# A nanobody against the tail terminator: interface review

The nanobody covers a mostly helical surface of the tail terminator, where acidic side chains lie among small hydrophobic patches. All structures and binding outcomes described here are computed predictions, not measurements.

Target sequence: MSARHFIYGSMVEDSELLELVGELNPRIFAKKTMTSSKEIHPFIVYKLGNETLEVANEEWEASRQFFQIWVHDYHDSDTGDYETIDKVIERLRKIFYLKNSKEEGVWITNWVETSQDLNDDTLNTLFKYVRFQLIRRAQ

Starting nanobody: DVQLQASGGGSVQAGGSLRLSCVASQNNIFGLNVGWYRQVPGSQRERVALIYNDRIRYAGSVEGRFTISRDNAKNSIYLQMNNLKPEDSAVYYCRAIRGLIYWGQGTQVTVSS

Numbering runs sequentially along each chain, not by an antibody scheme. Target residues are marked as such; all others belong to the binder. Each design modifies the current lead, initially the starting nanobody.

## The CDRs around target V12 to S15

The first design combines N33V and I97A. In CDR1, N33 rests against target E13 and hydrogen-bonds to its backbone; in CDR3, I97 packs against target V12 and E13. The predicted interaction loses much of its strength against the starting nanobody. No reliable binding mode emerges, and the effects of the swaps cannot be separated.

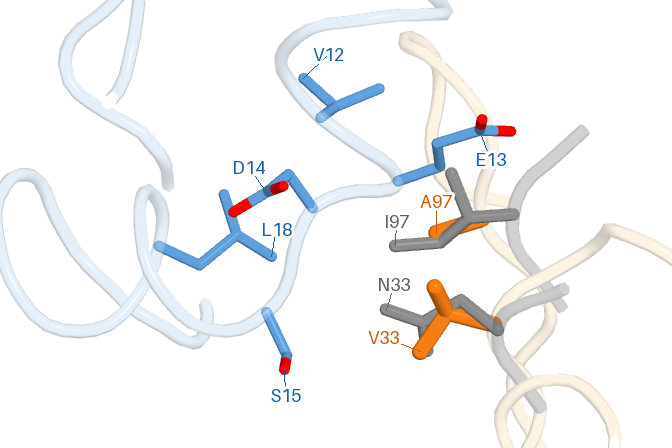
N33V and I97A overlaid on the earlier pose near target V12 to S15 and L18, with old side chains gray, new ones orange and target residues blue. Here and below, any dashes link polar atoms that lie close in one sampled model; the text follows the consensus of the predictions, so the two can differ.

Next come Y52D and L100H. Y52 in CDR2 hydrogen-bonds to target D14 and lies against target D14 and S15, while L100 in CDR3 grazes target H5 and Y8. According to the prediction, the pair makes the binder better at holding the target, and both swaps are kept. D52 hydrogen-bonds to target S15 and H100 stays peripheral. The G99 backbone gains a hydrogen bond to target E13 as N33 loses its packing there, so the loops may be settling differently.

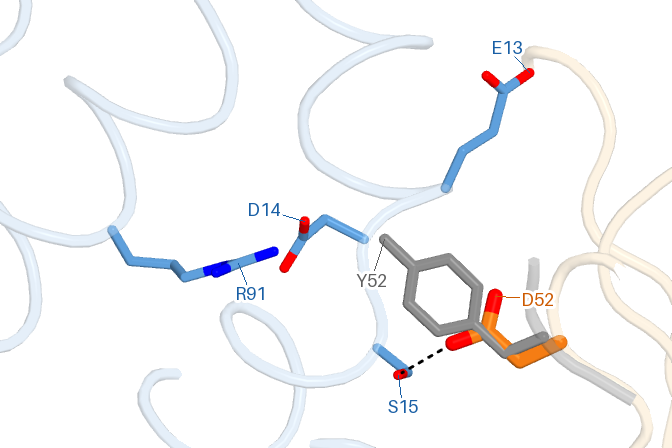
Y52D beside target E13, D14, S15 and R91.

## The contacts with target E13 and E23

L32F and R95G replace a CDR1 leucine lying against target E13 and a CDR3 arginine that hydrogen-bonds to the backbone of target E23. Computed against the current lead, the outcome is strongly negative for binding. The nanobody has no dependable placement. Glycine cannot supply the arginine's bond, a plausible cause, though L32F may contribute.

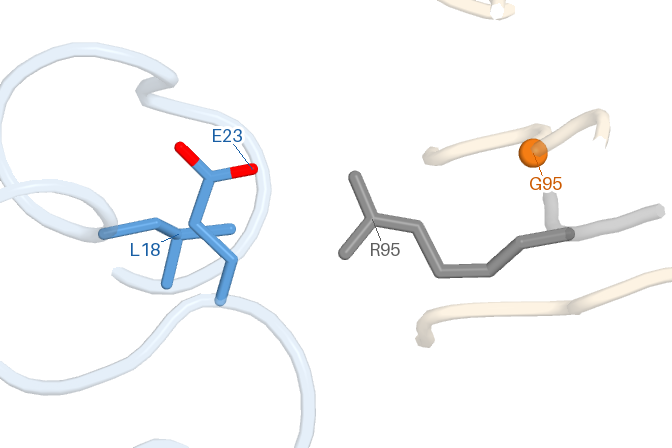
R95G near target L18 and E23.

Another design pairs R55K with I97A. R55 in CDR2 only brushes target E16, and I97 covers target V12 and E13. Given these swaps, the variant is expected to roughly equal the current lead in binding, and it is not adopted. K55 has no stable contact and A97 touches its neighbors lightly, suggesting that isoleucine's bulk is dispensable.

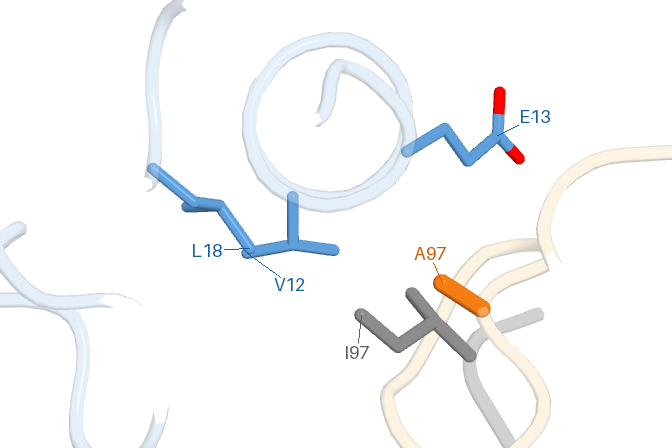
I97A near target V12, E13 and L18.

L32Q and N33G alter neighbors facing target E13, which L32 presses against and N33 now only skims. The modelled interaction is far weaker than the current lead's. No clear pose forms; lost packing or a more flexible, glycine-bearing CDR1 could be responsible.

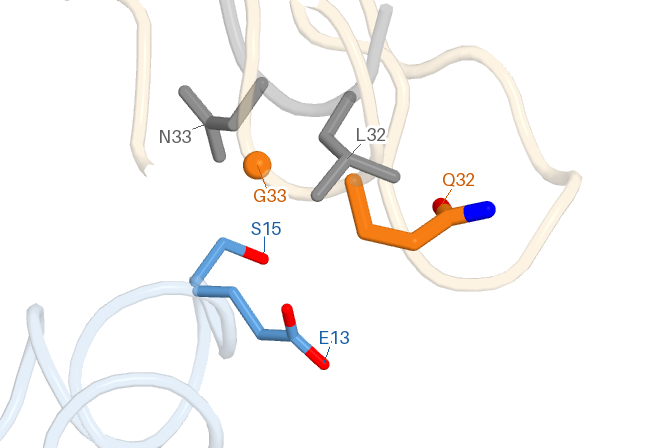
L32Q and N33G beside target E13 and S15.

N33T and D52S change the light contact with target E13 and the side chain hydrogen-bonded to target S15. The prediction makes this binder much worse at holding the target than the current lead. Its placement is uncertain, so contacts offer no explanation, although serine may be too short to stand in for aspartate.

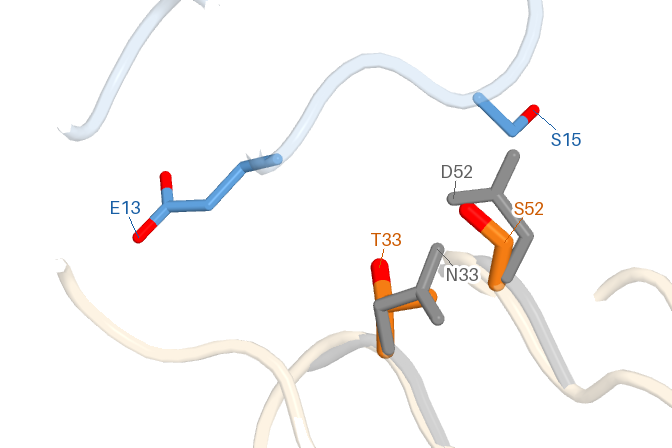
D52S and N33T overlaid on the earlier pose near target E13 and S15.

## CDR3 positions 95 and 97 and the neighboring loops

I97R alone puts a long, charged side chain where isoleucine meets target V12 and E13. Against the current lead, the computed outcome is negative for binding. R97 hydrogen-bonds to target S15 and the target V12 backbone and reaches target L18, while R95 gains a bond to the target L24 backbone. However, L32 loses its packing against target E13. The added bonds may not repay the cost of accommodating arginine.

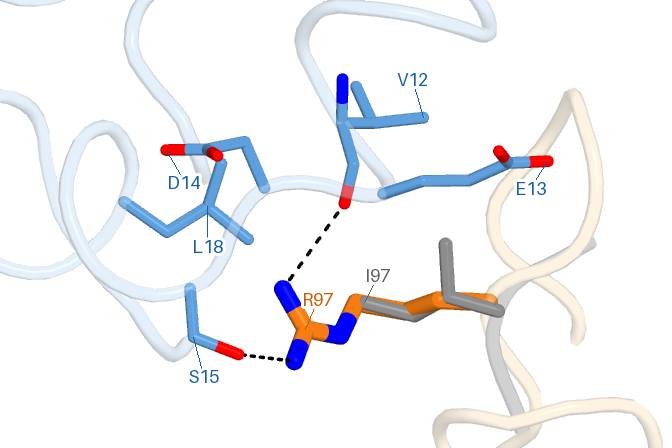
I97R among target V12 to S15 and L18.

R95F alone exchanges the arginine bonded to the target E23 backbone for an aromatic ring. The variant is expected to fall far short of the current lead in binding. No convincing complex results. Phenylalanine offers bulk without a hydrogen-bond donor or positive charge, which this acidic spot probably needs.

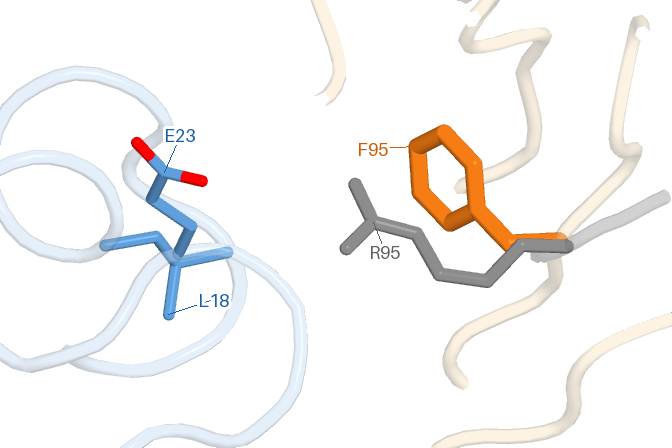
R95F near target L18 and E23.

L32F and I97M keep both positions hydrophobic, where L32 contacts target E13 and I97 contacts target V12 and E13. The predicted interaction loses strength against the current lead. F32 still meets target E13, while M97 lies against target E13 and S15. Its shift away from the nonpolar target V12 may be unfavorable, but neither swap is isolated.

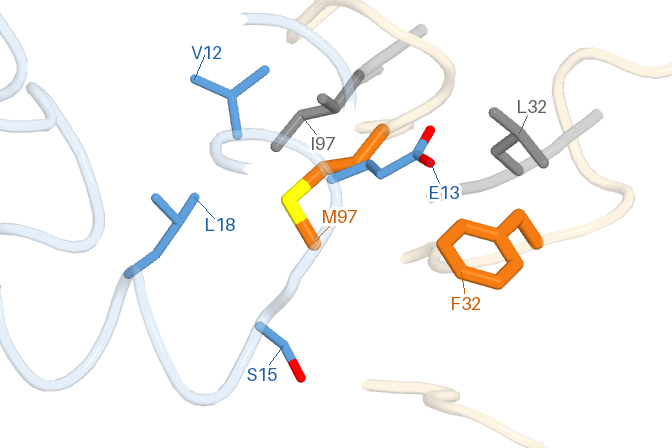
I97M and L32F near target V12, E13, S15 and L18.

L32G, D52H and R95F together replace residues that contact target E13, target S15 and the target E23 backbone, respectively. According to the prediction, they leave the binder far worse at holding the target than the current lead. No settled pose appears. R95F does this by itself, so little can be inferred about the other swaps.

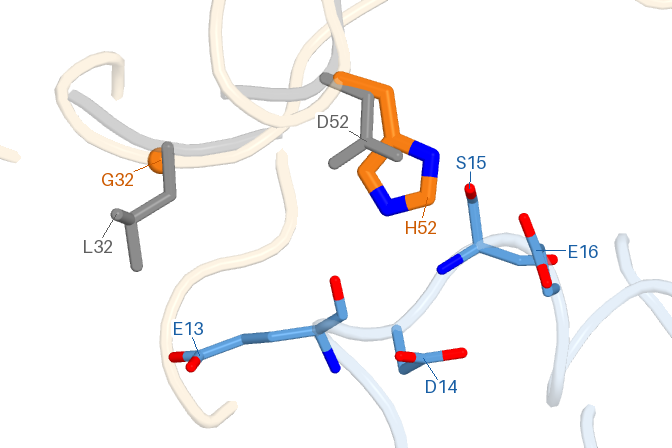
D52H and L32G overlaid on the earlier pose near target E13 to E16.

## CDR1 and CDR3 at target E13

L32K and N33T change the leucine resting on target E13 and the asparagine just grazing it. Computed against the current lead, the outcome is positive for binding, and both swaps carry forward. K32 keeps the packing, and T33 hydrogen-bonds to the target E13 backbone. D52 adds packing and a backbone hydrogen bond at target S15, to which R57 also bonds. Lysine plausibly suits the acidic surroundings, and branched threonine may steady the loop. N33T fares very differently alongside D52S, so its partners matter.

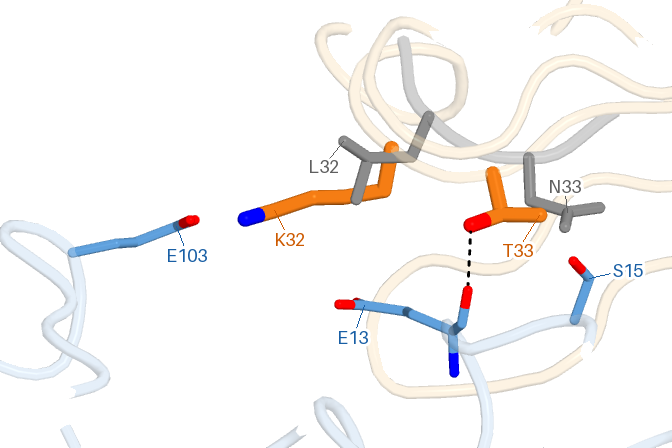
L32K and N33T near target E13, S15 and E103.

I97A now comes alone, trimming the side chain against target V12 and E13. The variant is expected to surpass the current lead in binding, and takes its place. A97 makes only glancing contact with those residues, so contacts do not explain the gain. A small residue may let the revised CDR1 seat more easily, which would fit the lack of benefit in earlier combinations.

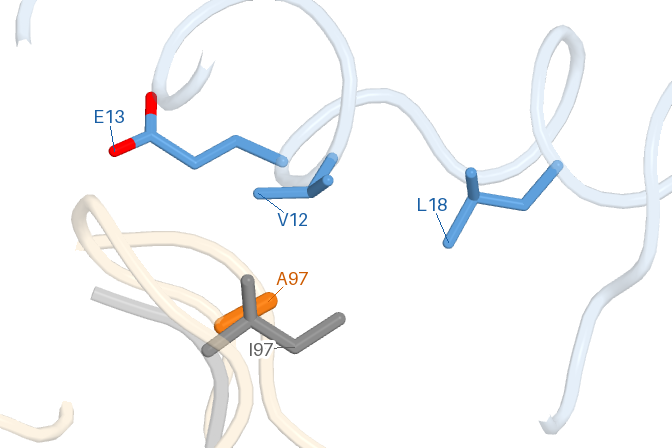
I97A beside target V12, E13 and L18.

## CDR2 and its neighbors on the acidic face

L50I, R95T and R98L come together. L50 skims target S15, R95 bonds to the target E23 backbone, and R98 forms a salt bridge with target E103. The modelled interaction loses a great deal of strength against the current lead. It has no trustworthy pose, plausibly because positive charges are removed opposite an acidic surface.

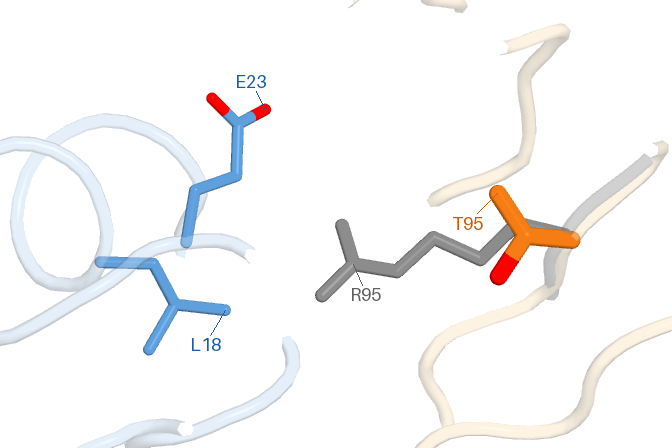
R95T overlaid on the earlier pose near target L18 and E23.

T33V and V34A replace the threonine bonded to the target E13 backbone and a valine without lasting target contact. The prediction leaves the binder about as good at holding the target, and the current lead stays. V33 packs against target E13 without the bond, and D52 loses its packing and backbone bond at target S15. A new salt bridge from K32 to target E13 may compensate.

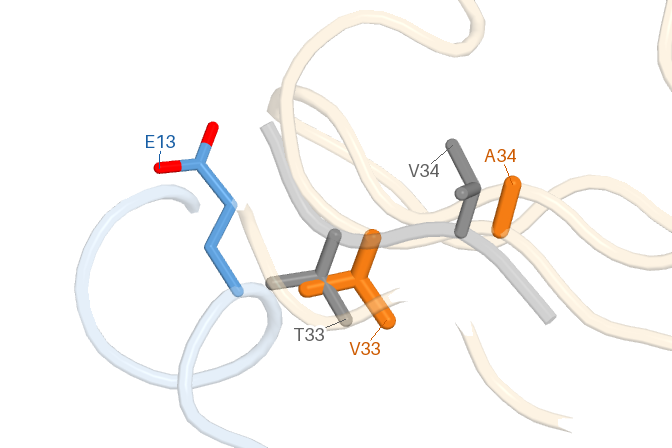
T33V and V34A near target E13.

D52N and I101M change the aspartate bonded to the side chain and backbone of target S15, and a CDR3 isoleucine spanning target V12 and P26. The computed outcome against the current lead is strongly negative for binding. N52 retains a hydrogen bond to target S15 but loses the backbone bond and packing, and M101 keeps only target P26. Either loss could matter.

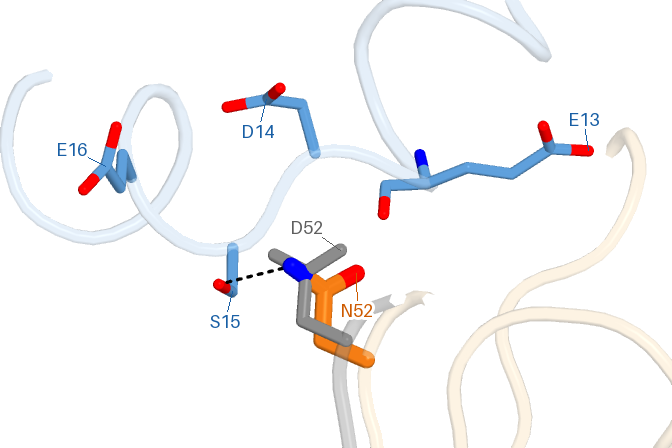
D52N beside target E13 to E16.

## The loops from target V12 to P26

G99F and I101V affect a glycine whose backbone bonds to target E13 and the isoleucine against target V12 and P26. Given both, the variant is expected to fall short of the current lead in binding. F99 keeps the bond and reaches target M1, H5 and E104, and R98 gains a salt bridge to target E13, but V101 loses target P26. That loss, or strain from replacing glycine, may outweigh the additions.

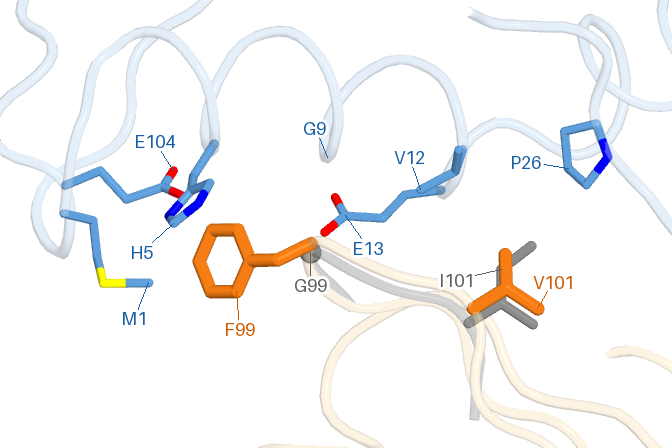
G99F and I101V near target M1, H5, V12, E13, P26 and E104.

K32Y, T33V and D52Y replace the CDR1 pair holding target E13 and the aspartate holding target S15. The predicted interaction is far weaker than the current lead's. No binding mode is well defined. Since T33V is tolerated alongside V34A, suspicion falls on the bulky tyrosines, although the starting nanobody does accommodate Y52.

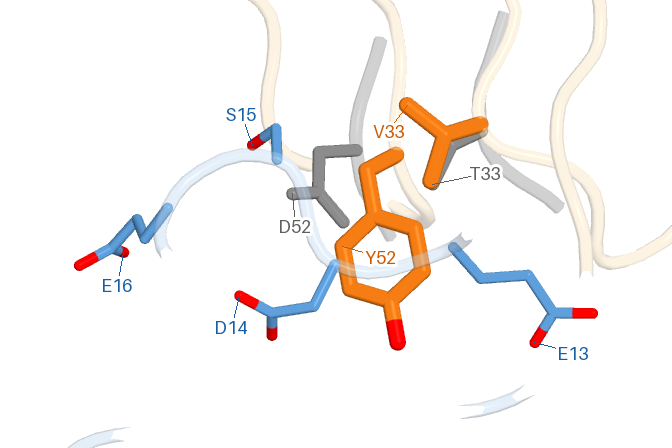
D52Y and T33V overlaid on the earlier pose near target E13 to E16.

Another design combines G31S, H100Q and I101L. G31 has no consistent target contact, H100 brushes target Y8 and V12, and I101 lies against target V12 and P26. According to the prediction, the swaps make the binder better at holding the target than the current lead, and all are kept. S31 and Q100 remain peripheral, and L101 packs against target P26. R95 regains a salt bridge with target E23, and A97 settles against target E13. A subtle reseating of CDR3 may be responsible, though no single swap can be credited.

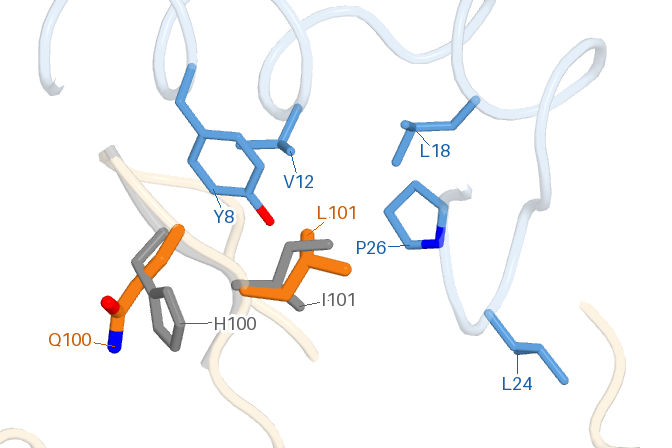
I101L and H100Q near target Y8, V12, L18, L24 and P26.

## The whole interface

This last design is the best overall, with a confidently modelled interface and far better predicted binding than the start. It carries G31S, L32K, N33T, Y52D, I97A, L100Q and I101L.

Final nanobody: DVQLQASGGGSVQAGGSLRLSCVASQNNIFSKTVGWYRQVPGSQRERVALIDNDRIRYAGSVEGRFTISRDNAKNSIYLQMNNLKPEDSAVYYCRAARGQLYWGQGTQVTVSS

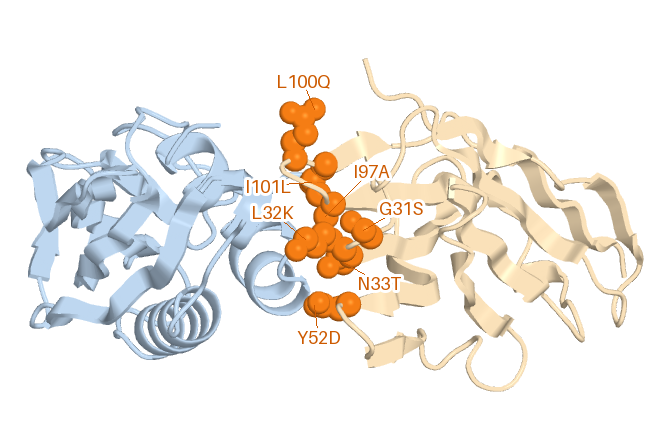
The final complex, with the target pale blue, the binder pale orange and side chains that differ from the start as orange spheres.

The predictions favor positive side chains opposite the target's glutamates. R95 at target E23 has the clearest support, while R47, R55, R57 and R98 form salt bridges among target E16, E19, E23 and E103. Framework residues Y37, R45 and W103, never varied, cover target L24.

Around target E13 and S15, they favor K32 paired with T33, and small residues at 97 and probably 99. Aspartate is the preferred choice at 52 despite the nearby negative charge of target D14. Position 101 appears to want a branched hydrophobic side chain that reaches target P26. Most of these preferences rest on combined swaps.

The predictions argue against replacing R95, putting long side chains at 97, or introducing glycine at 32 or 33. Extra contacts from a larger side chain are not in themselves a sign of better predicted binding.